# Shaping a nanobody against CheW

CheW is a bacterial chemotaxis protein that couples chemoreceptors to the kinase CheA. The site considered here consists mostly of beta strands and neighboring loops, which offer a nanobody exposed backbone, hydrophobic side chains and several charged groups.

Target sequence: MAQQHASKKKTAAEELTQVCSVRLGDTLYGIPIRHILEIVGGARTQQVPLAPEFVGGLLHYRGDVLTTVSLRRVLDMPLNLATQDLLVIEHPAGCFGLLVDRVMEVRTVSSADFEPNPSTVSKQRNGLFAGAYKLDGGLMVMLNPGCLEPMRQAMACE

Starting nanobody sequence: QVQLVETGGGLVQAGGSLRLSCAASGSTSSINLMGWFRQAPGKEREFVATIYLENGLKYYADSVKGRFTISRDNGKNMVYLQMHSLKPEDTAIYYCAADSSQLLPPGEDADYWGQGTQVTVSS

Here is the predicted structure of the unmutated complex.
């Protein structure tokens, strides 16, 4: 029993995840790289009249037209007039663009530095937040990018 | 000590294509990012594209999105910039850069720079 318990602890050791960190205002957010197809710096989008507020506009992406989602608007933050960066997010329902203030870096994070959400936070914004990682400069709040998919955001606004 | 050598520049008509190559040699194991910057006459050097060597994540300036594609070989010693739909405003010296940081894109203070290759797009 003790030897199998030690073996089990060894197999549950530190997990490493590659994350793209992004900034929105004073807060650092993280998105697992496996969801990101590519990034466009200073992205320009085509405005869509009368679109829901979470829509950041349309992006022509390699022959397709993608809906973009403003993370600021999803989080009820005022719009920033500065040019934003865009992440192309892969999703089973189709790709979409996520607008953030700035893409920062690729980091490898360890499960040893992970802090899960409190239970009340876990339900906020349809499960958008996936805990946080402790970093040398503060916390990086992890996002569930599937919660940002445009149709899911449209249903949440009903 | 890393050396970067660009090739593939030249003269091309608007609407044409070019493929730039950057060969990295030396102590390349510490390099996390490789990418391209460009400098037109009288302008500051500007970011074009970068690729994170470990996982292939690509980052483009808005001005080149959809027209340029950055890629790497399996050995991570060669990085390419495939340029399509070239415009006269793409005329510049293109520099390969390599960096050991995790930042995207690498800053103007990247660890290593090539000598540059001229791309001229005639109208």
């Amino acid at each position: 029993m003790a030897q199998q318990h030690a073996s089990k602890k060894k197999t549950a050791a530190e997990e490493l995840t590659q994350v793209c960190s992004v900034r929105l205002g004073d807060t650092l957010y993280g998105i697992p790289i496996r969801h990101i197809l590519e990034i466009v710096g200073g992205a320009r989008t085509q405005q869509v009249p009368l679109a829901p507020e979470f829509v950041g506009g349309l992006l022509h992406y390699r022959g397709d037209v993608l809906t973009t989602v403003s993370l600021r608007r999803v989080l009820d933050m005022p719009l920033n007039l500065a040019t934003q960066d865009l992440l192309v997010i892969e999703h089973p329902a189709g790709c979409f663009g996520l607008l953030v203030d700035r893409v920062m870096e690729v980091r490898t994070v360890s499960s040893a530095d992970f802090e899960p959400n409190p239970s009340t936070v876990s339900k906020q914004r349809n499960g958008l937040f996936a805990g946080a990682y402790k970093l040398d400069g503060g916390l990086m709040v992890m996002l569930n990018p599937g919660c940002l998919e445009p149709m899911r955001q449209a249903m949440a606004c009903e | 000590q890393v050396q970067l050598v660009e090739t593939g520049g030249g003269l091309v008509q608007a609407g044409g294509s070019l493929r730039l190559s950057c060969a990295a040699s030396g102590s390349t194991s510490s390099i996390n990012l490789m990418g391209w910057f460009r400098q037109a006459p009288g302008k500051e050097r500007e970011f074009v594209a970068t690729i994170y060597l470990e996982n292939g994540l690509k980052y483009y300036a808005d001005s080149v999105k959809g027209r340029f594609t950055i890629s790497r070989d399996n050995g991570k010693n060669m990085v390419y910039l495939q340029m399509h739909s070239l415009k006269p405003e793409d005329t510049a010296i293109y520099y390969c850069a390599a960096d050991s940081s995790q930042l995207l894109p690498p800053g103007e203070d990247a660890d290593y720079w090539g000598q540059g290759t001229q791309v001229t797009v005639s109208s």

Residues are numbered sequentially along each chain, so the nanobody's numbers follow no antibody convention. Every structure and binding outcome here is computed rather than measured.

At the start, the binder's CDR2 and adjoining framework make backbone hydrogen bonds with target I39 and G41, while CDR3 does the same with target M104 and V106. Each mutant is made from the working design, the best so far, and compared with it. Only a predicted improvement is carried forward.

## CDR2 and the target's strands

Binder Y52 rests against target V106. If only mutants that improve binding are worth keeping, does Y52L qualify? It does: predicted binding goes up, and L52 joins the working design. Leucine keeps the contact with target V106, while binder L104 loses its own. A compact aliphatic side chain may fit better beside the valine, though the contacts alone don't explain the gain.

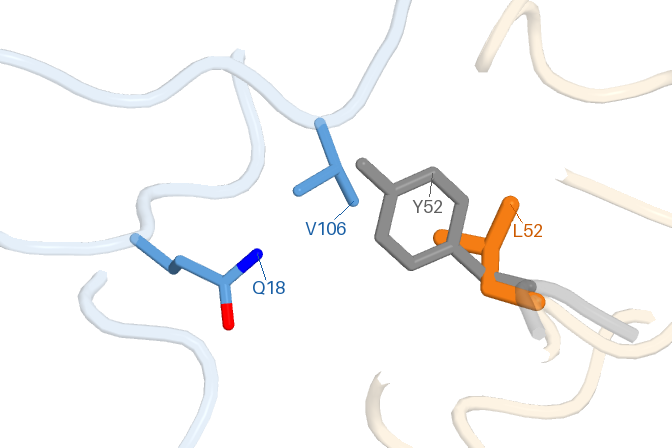
Y52L beside target Q18 and V106, with the old side chain in gray, the new one in orange and target residues in blue. Throughout, dashed lines are the polar contacts of just the one model drawn; the text counts only contacts that most of the models share.

Binder Y59 lies across target I39, G41 and V103. Is binding preserved in Y59R? No, it is predicted to fall sharply. Arginine keeps target I39 and forms a salt bridge with D85, but gives up G41 and V103. The charge pair apparently cannot replace a broad ring covering nonpolar surface.

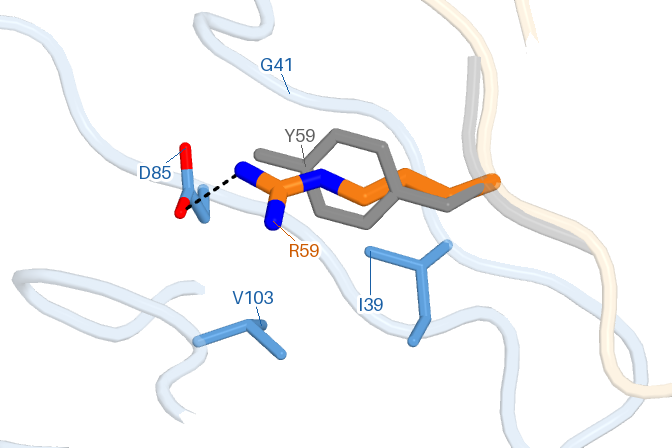
Y59R with target I39, G41, D85 and V103.

Binder L57 nestles against target I36 and I39. Does L57Q improve or worsen binding? It worsens predicted binding greatly, and the nanobody can no longer be placed reliably on CheW. A likely reason is that a polar amide pays to shed water beside two isoleucine side chains that offer no hydrogen bonds in return.

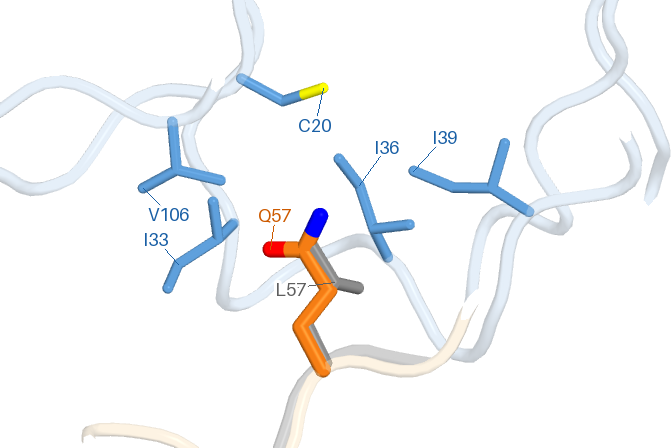
L57Q laid onto the earlier design's pose, with target C20, I33, I36, I39 and V106.

In the working design, binder N55 touches target I33. Does N55E earn a place? Yes, modeled binding improves, and E55 is carried forward. Glutamate still touches I33, and it both lies against target Q18 and hydrogen-bonds to it. Its extra methylene probably helps it reach the two residues at once.

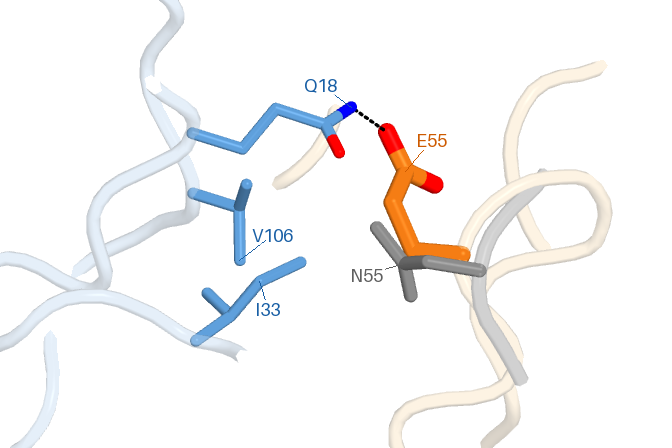
N55E with target Q18, I33 and V106.

## CDR3 and the neighboring CDR2 turn

Binder E55 spans target Q18 and I33, while binder L104 touches target V103 and pairs with the backbone of M104. Does binding survive E55R/L104K? No, the prediction is far weaker, with no dependable bound arrangement. Reversing the charge at 55 or putting a charge beside target V103 could each be costly, and this mutant cannot separate them.

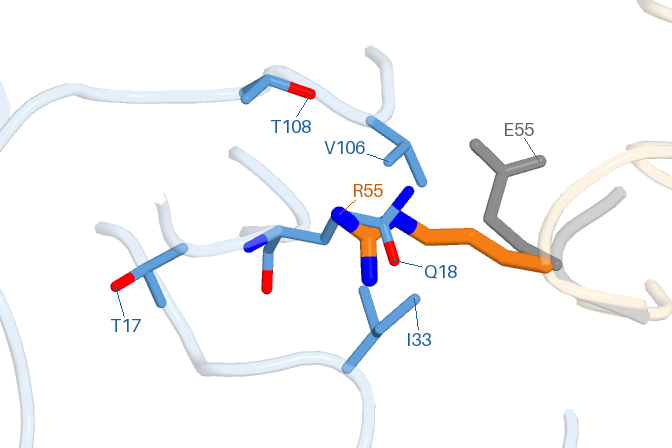
E55R from the double mutant, laid onto the earlier design's pose, with target T17, Q18, I33, V106 and T108.

Binder Q102 makes a backbone hydrogen bond with target V106, and binder L103 leans on target E105. Does Q102Y/L103T help or hurt? It helps predicted binding, and both substitutions enter the working design. Y102 keeps the backbone bond, while T103 only grazes target M104 and E105. These contacts don't account for the gain, and neither substitution can claim it alone.

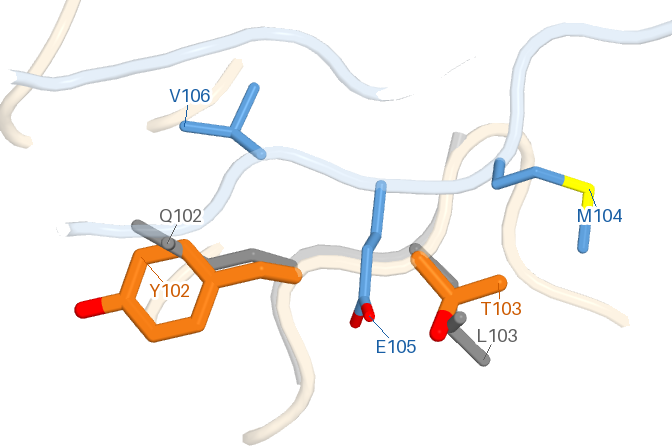
Q102Y/L103T with target M104, E105 and V106.

Binder L104 still sits against target V103, its backbone bonded to that of M104. Does L104Y qualify as an improvement? It doesn't; computed binding drops steeply. No trustworthy complex emerges, so the cause is uncertain, but a rigid ring tipped with a hydroxyl may fit poorly where leucine sits.

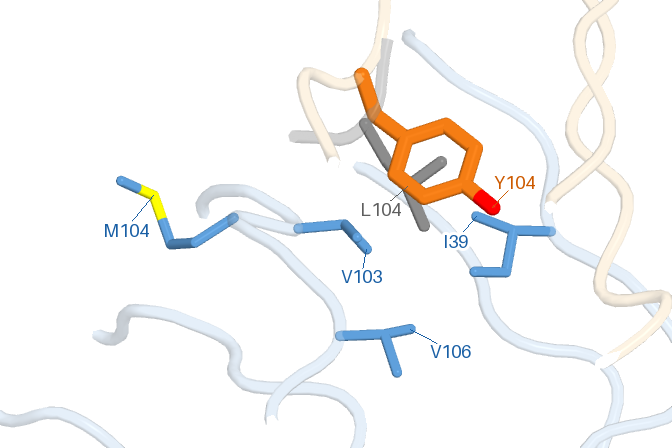
L104Y laid onto the earlier design's pose, with target I39, V103, M104 and V106.

## Side chains along the paired backbones

Binder Y59 continues to cover target I39, G41 and V103. With E55, Y102 and T103 now in the binder, is binding preserved in Y59R? No, it is again predicted to be much reduced, this time without a reliable placement. The substitutions elsewhere do not seem to relieve the need for tyrosine's coverage.

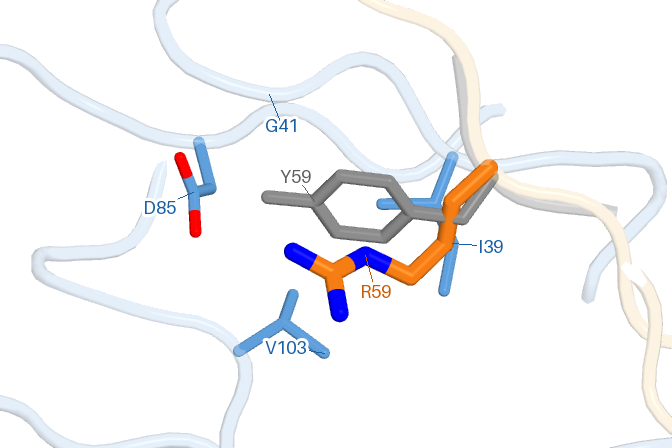
Y59R laid onto the earlier design's pose, with target I39, G41, D85 and V103.

Binder K58 meets target I39 through a hydrogen bond between their backbones. Does K58R improve or worsen binding? Neither; the prediction looks neutral, so K58 stays. Arginine retains that bond and adds a salt bridge with target E38 and a hydrogen bond to the backbone of target L37. The cost of shedding water and fixing a flexible side chain may cancel what these provide.

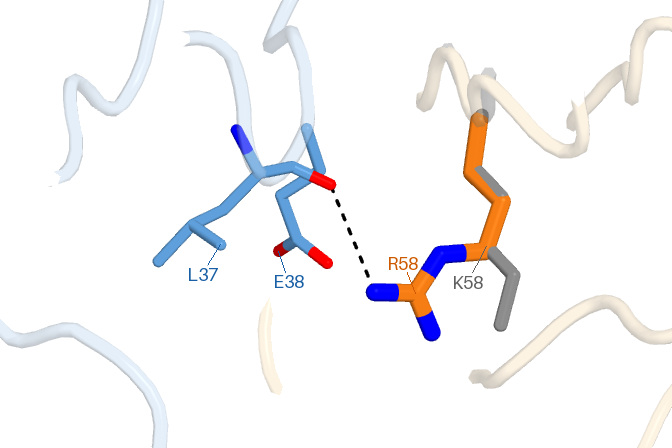
K58R with target L37 and E38.

Binder L57 contacts target I36 and I39, and binder Y59 contacts target I39, G41 and V103. Is L57Y/Y59P worth keeping? No, expected binding falls a long way, and the bound position becomes uncertain. Tyrosine may crowd the isoleucines, while proline removes an aromatic ring and could distort the paired backbone. Either or both could be responsible.

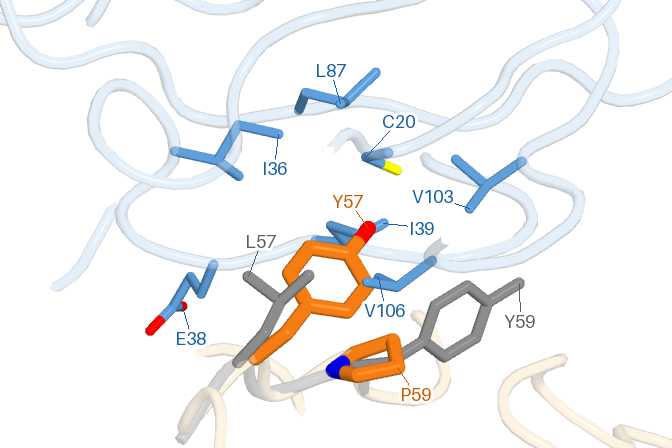
L57Y/Y59P laid onto the earlier design's pose, with target C20, I36, E38, I39, L87, V103 and V106.

Binder Y59 and L104 both touch target V103, with Y59 also covering I39 and G41, and L104 bonded to the backbone of M104. Does binding hold up in Y59I/L104W? No, it is predicted to be far weaker. W104 keeps leucine's contacts, but I59 reaches only target I39. New contacts from binder L57 to target E38 and from binder Y60 to target R62 do not make up the difference. Lost coverage at 59 is a plausible cause, although tryptophan's bulk may contribute.

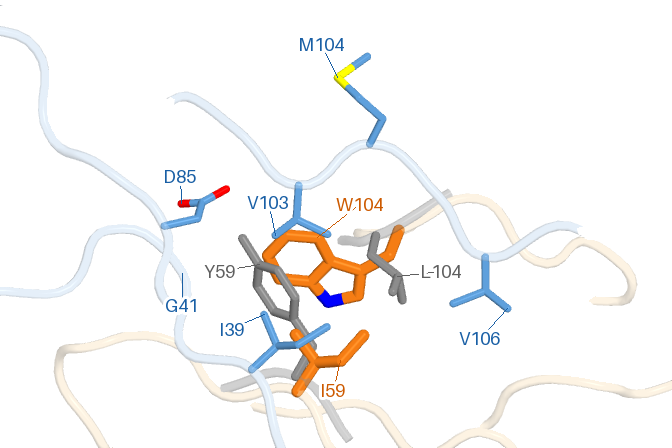
Y59I/L104W with target I39, G41, D85, V103, M104 and V106.

Binder Y102 holds target V106 through its backbone. Is Y102F better or worse? Neither; modeled binding is about the same, and Y102 remains. Phenylalanine keeps the backbone bond and also settles against V106. The tyrosine hydroxyl therefore seems to contribute little.

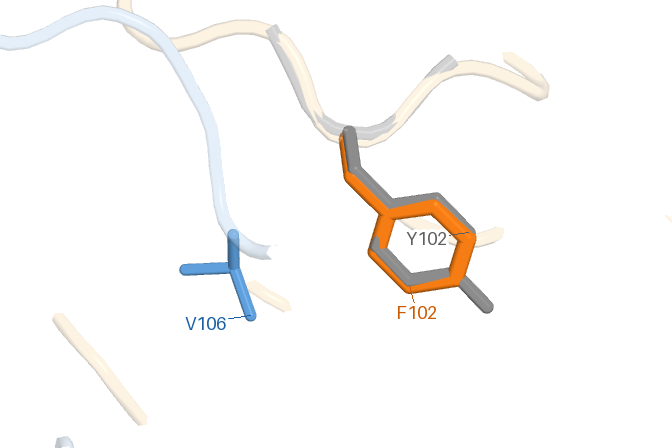
Y102F with target V106.

The ring of binder Y59 stretches over target I39, G41 and V103. Does Y59H make the cut? It doesn't; predicted binding is much poorer, with no convincing bound structure. Histidine is aromatic but smaller and more polar, which suggests that this patch needs tyrosine's size and nonpolar face as well as a ring.

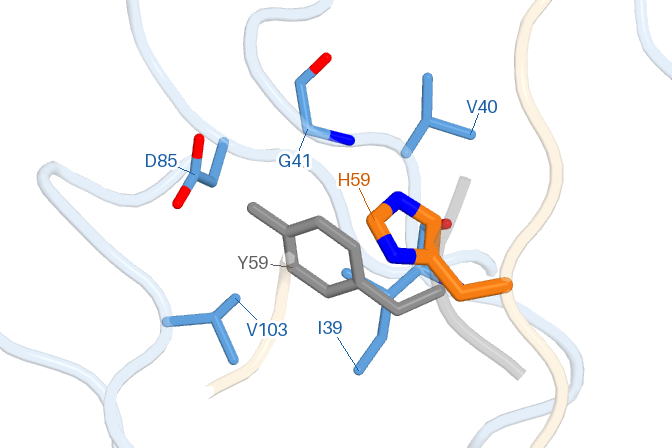
Y59H with target I39, V40, G41, D85 and V103.

Binder K58 pairs with the backbone of target I39. Is binding preserved in K58L? No, it is reduced in the prediction. The backbone bond survives, so the direct contacts don't explain the loss. Since lysine and arginine fare alike, a positive charge near target E38 may be useful even without a close salt bridge.

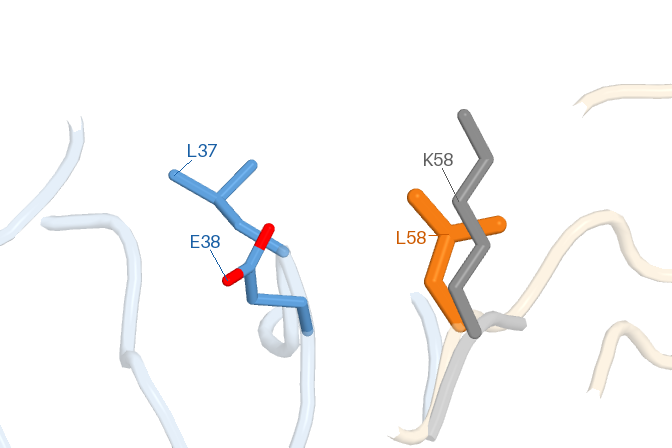
K58L with target L37 and E38.

## Around target V106 and Q18

Binder L52 rests on target V106. Does L52G strengthen or weaken binding? It weakens computed binding severely and leaves the nanobody's placement in doubt. Tyrosine and leucine both supply a side chain to meet the valine. Glycine supplies none, and its flexibility may also loosen CDR2.

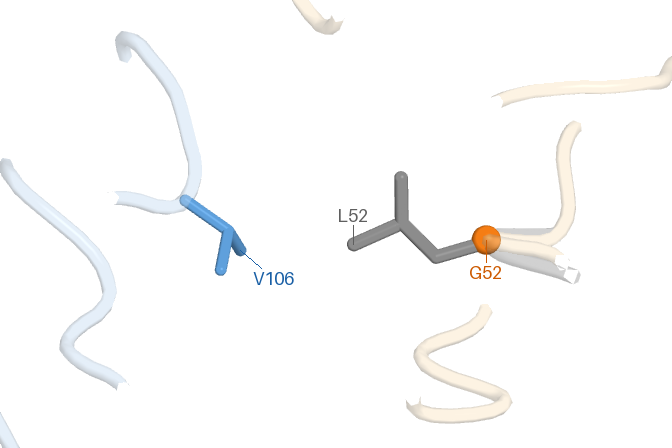
L52G laid onto the earlier design's pose, with target V106.

Binder Y102 shares a backbone hydrogen bond with target V106. Does Y102G count as a gain? No, predicted binding goes down. Glycine loses the bond and only brushes target M104, E105 and V106. Elsewhere, binder E55 gains contact with target V106, binder Y59 hydrogen-bonds to target D85, and binder D62 forms a salt bridge with target R44. These do not compensate, perhaps because a more flexible CDR3 holds its backbone pairing less well.

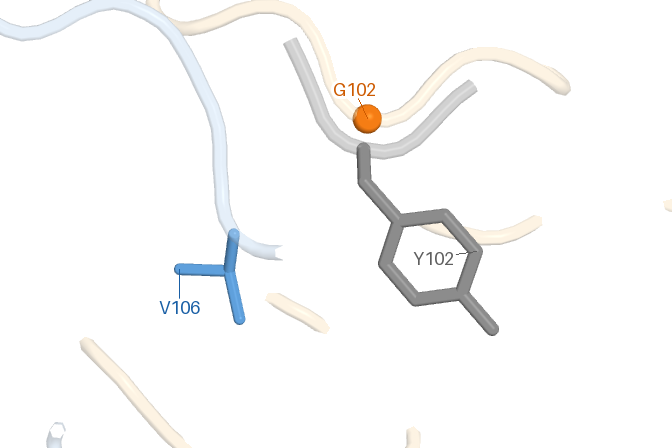
Y102G with target V106.

Starting from the same bond between binder Y102 and target V106, is binding maintained in Y102I? No, it is expected to decline. Isoleucine loses the bond and makes only glancing contact with target E105 and V106. Binder E55 also lets go of target Q18, although binder Y59 gains a hydrogen bond to target D85. Glutamine, tyrosine and phenylalanine all support the backbone bond, so isoleucine's branch close to the main chain may disturb it.

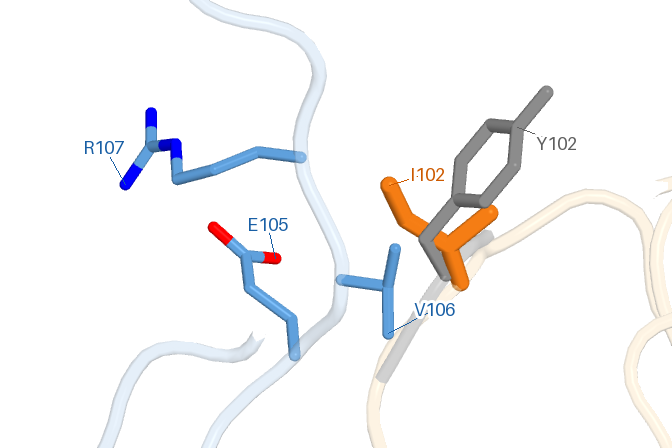
Y102I with target E105, V106 and R107.

Binder E55 lies against target Q18 and I33 and hydrogen-bonds to Q18. Does the reversion E55N improve or worsen binding? It worsens the prediction by a wide margin. Asparagine still hydrogen-bonds to Q18 but no longer fits snugly against either residue. This suggests that glutamate's reach matters beyond the hydrogen bond, and its charge may help too.

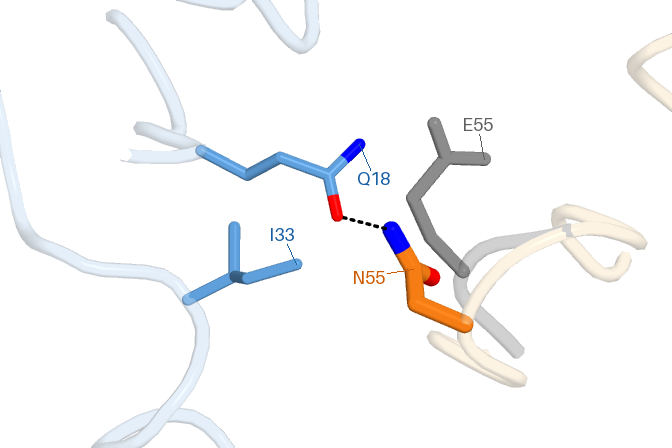
E55N with target Q18 and I33.

## What CheW wants from a binder

The best design overall is Y52L/N55E/Q102Y/L103T. It is predicted to bind far better than the starting nanobody, and its interface is modeled with confidence.

Final sequence: QVQLVETGGGLVQAGGSLRLSCAASGSTSSINLMGWFRQAPGKEREFVATILLEEGLKYYADSVKGRFTISRDNGKNMVYLQMHSLKPEDTAIYYCAADSSYTLPPGEDADYWGQGTQVTVSS

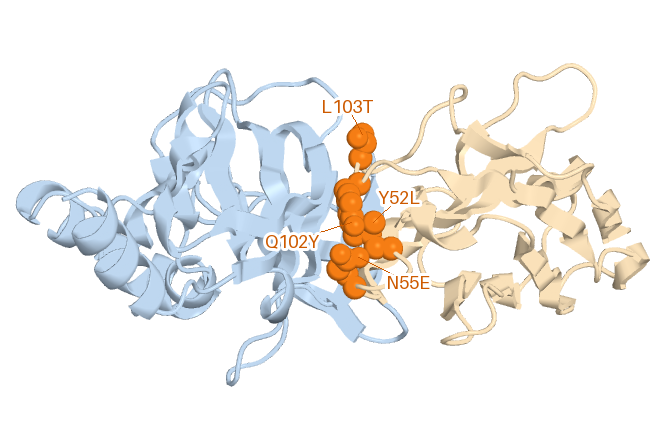
The whole final complex, with the target in pale blue, the binder in pale orange and the side chains that differ from the start as orange spheres.

The predictions favor a binder that pairs with two stretches of CheW backbone. Binder K58, Y60 and D62 bond along target I39 and G41, while binder Y102 and L104 bond to target V106 and M104. The framework extends this surface, with D62 against target G42 through R44, K65 against target V40 and L59, and F68 and T69 hydrogen-bonded to target R62. No mutant tests the side chain preferences of those framework positions.

Around the paired backbones, the predictions favor well-fitted nonpolar side chains: binder L52 on target V106, L57 on target I36 and I39, Y59 across target I39, G41 and V103, and L104 on target V103. They also favor glutamate at binder position 55 to span target Q18 and I33, and lysine or arginine at 58 near target E38. Tyrosine and phenylalanine serve about equally at binder position 102, alongside T103, whose separate contribution is unknown.

On the binder, the predictions argue against replacing Y59, putting glutamine at 57, shortening E55 to asparagine, or using leucine at 58, tyrosine at 104, glycine at 52, or glycine or isoleucine at 102. No mutant that adds a salt bridge improves predicted binding, so the modeled priority is to keep the backbones paired and the nonpolar surface covered.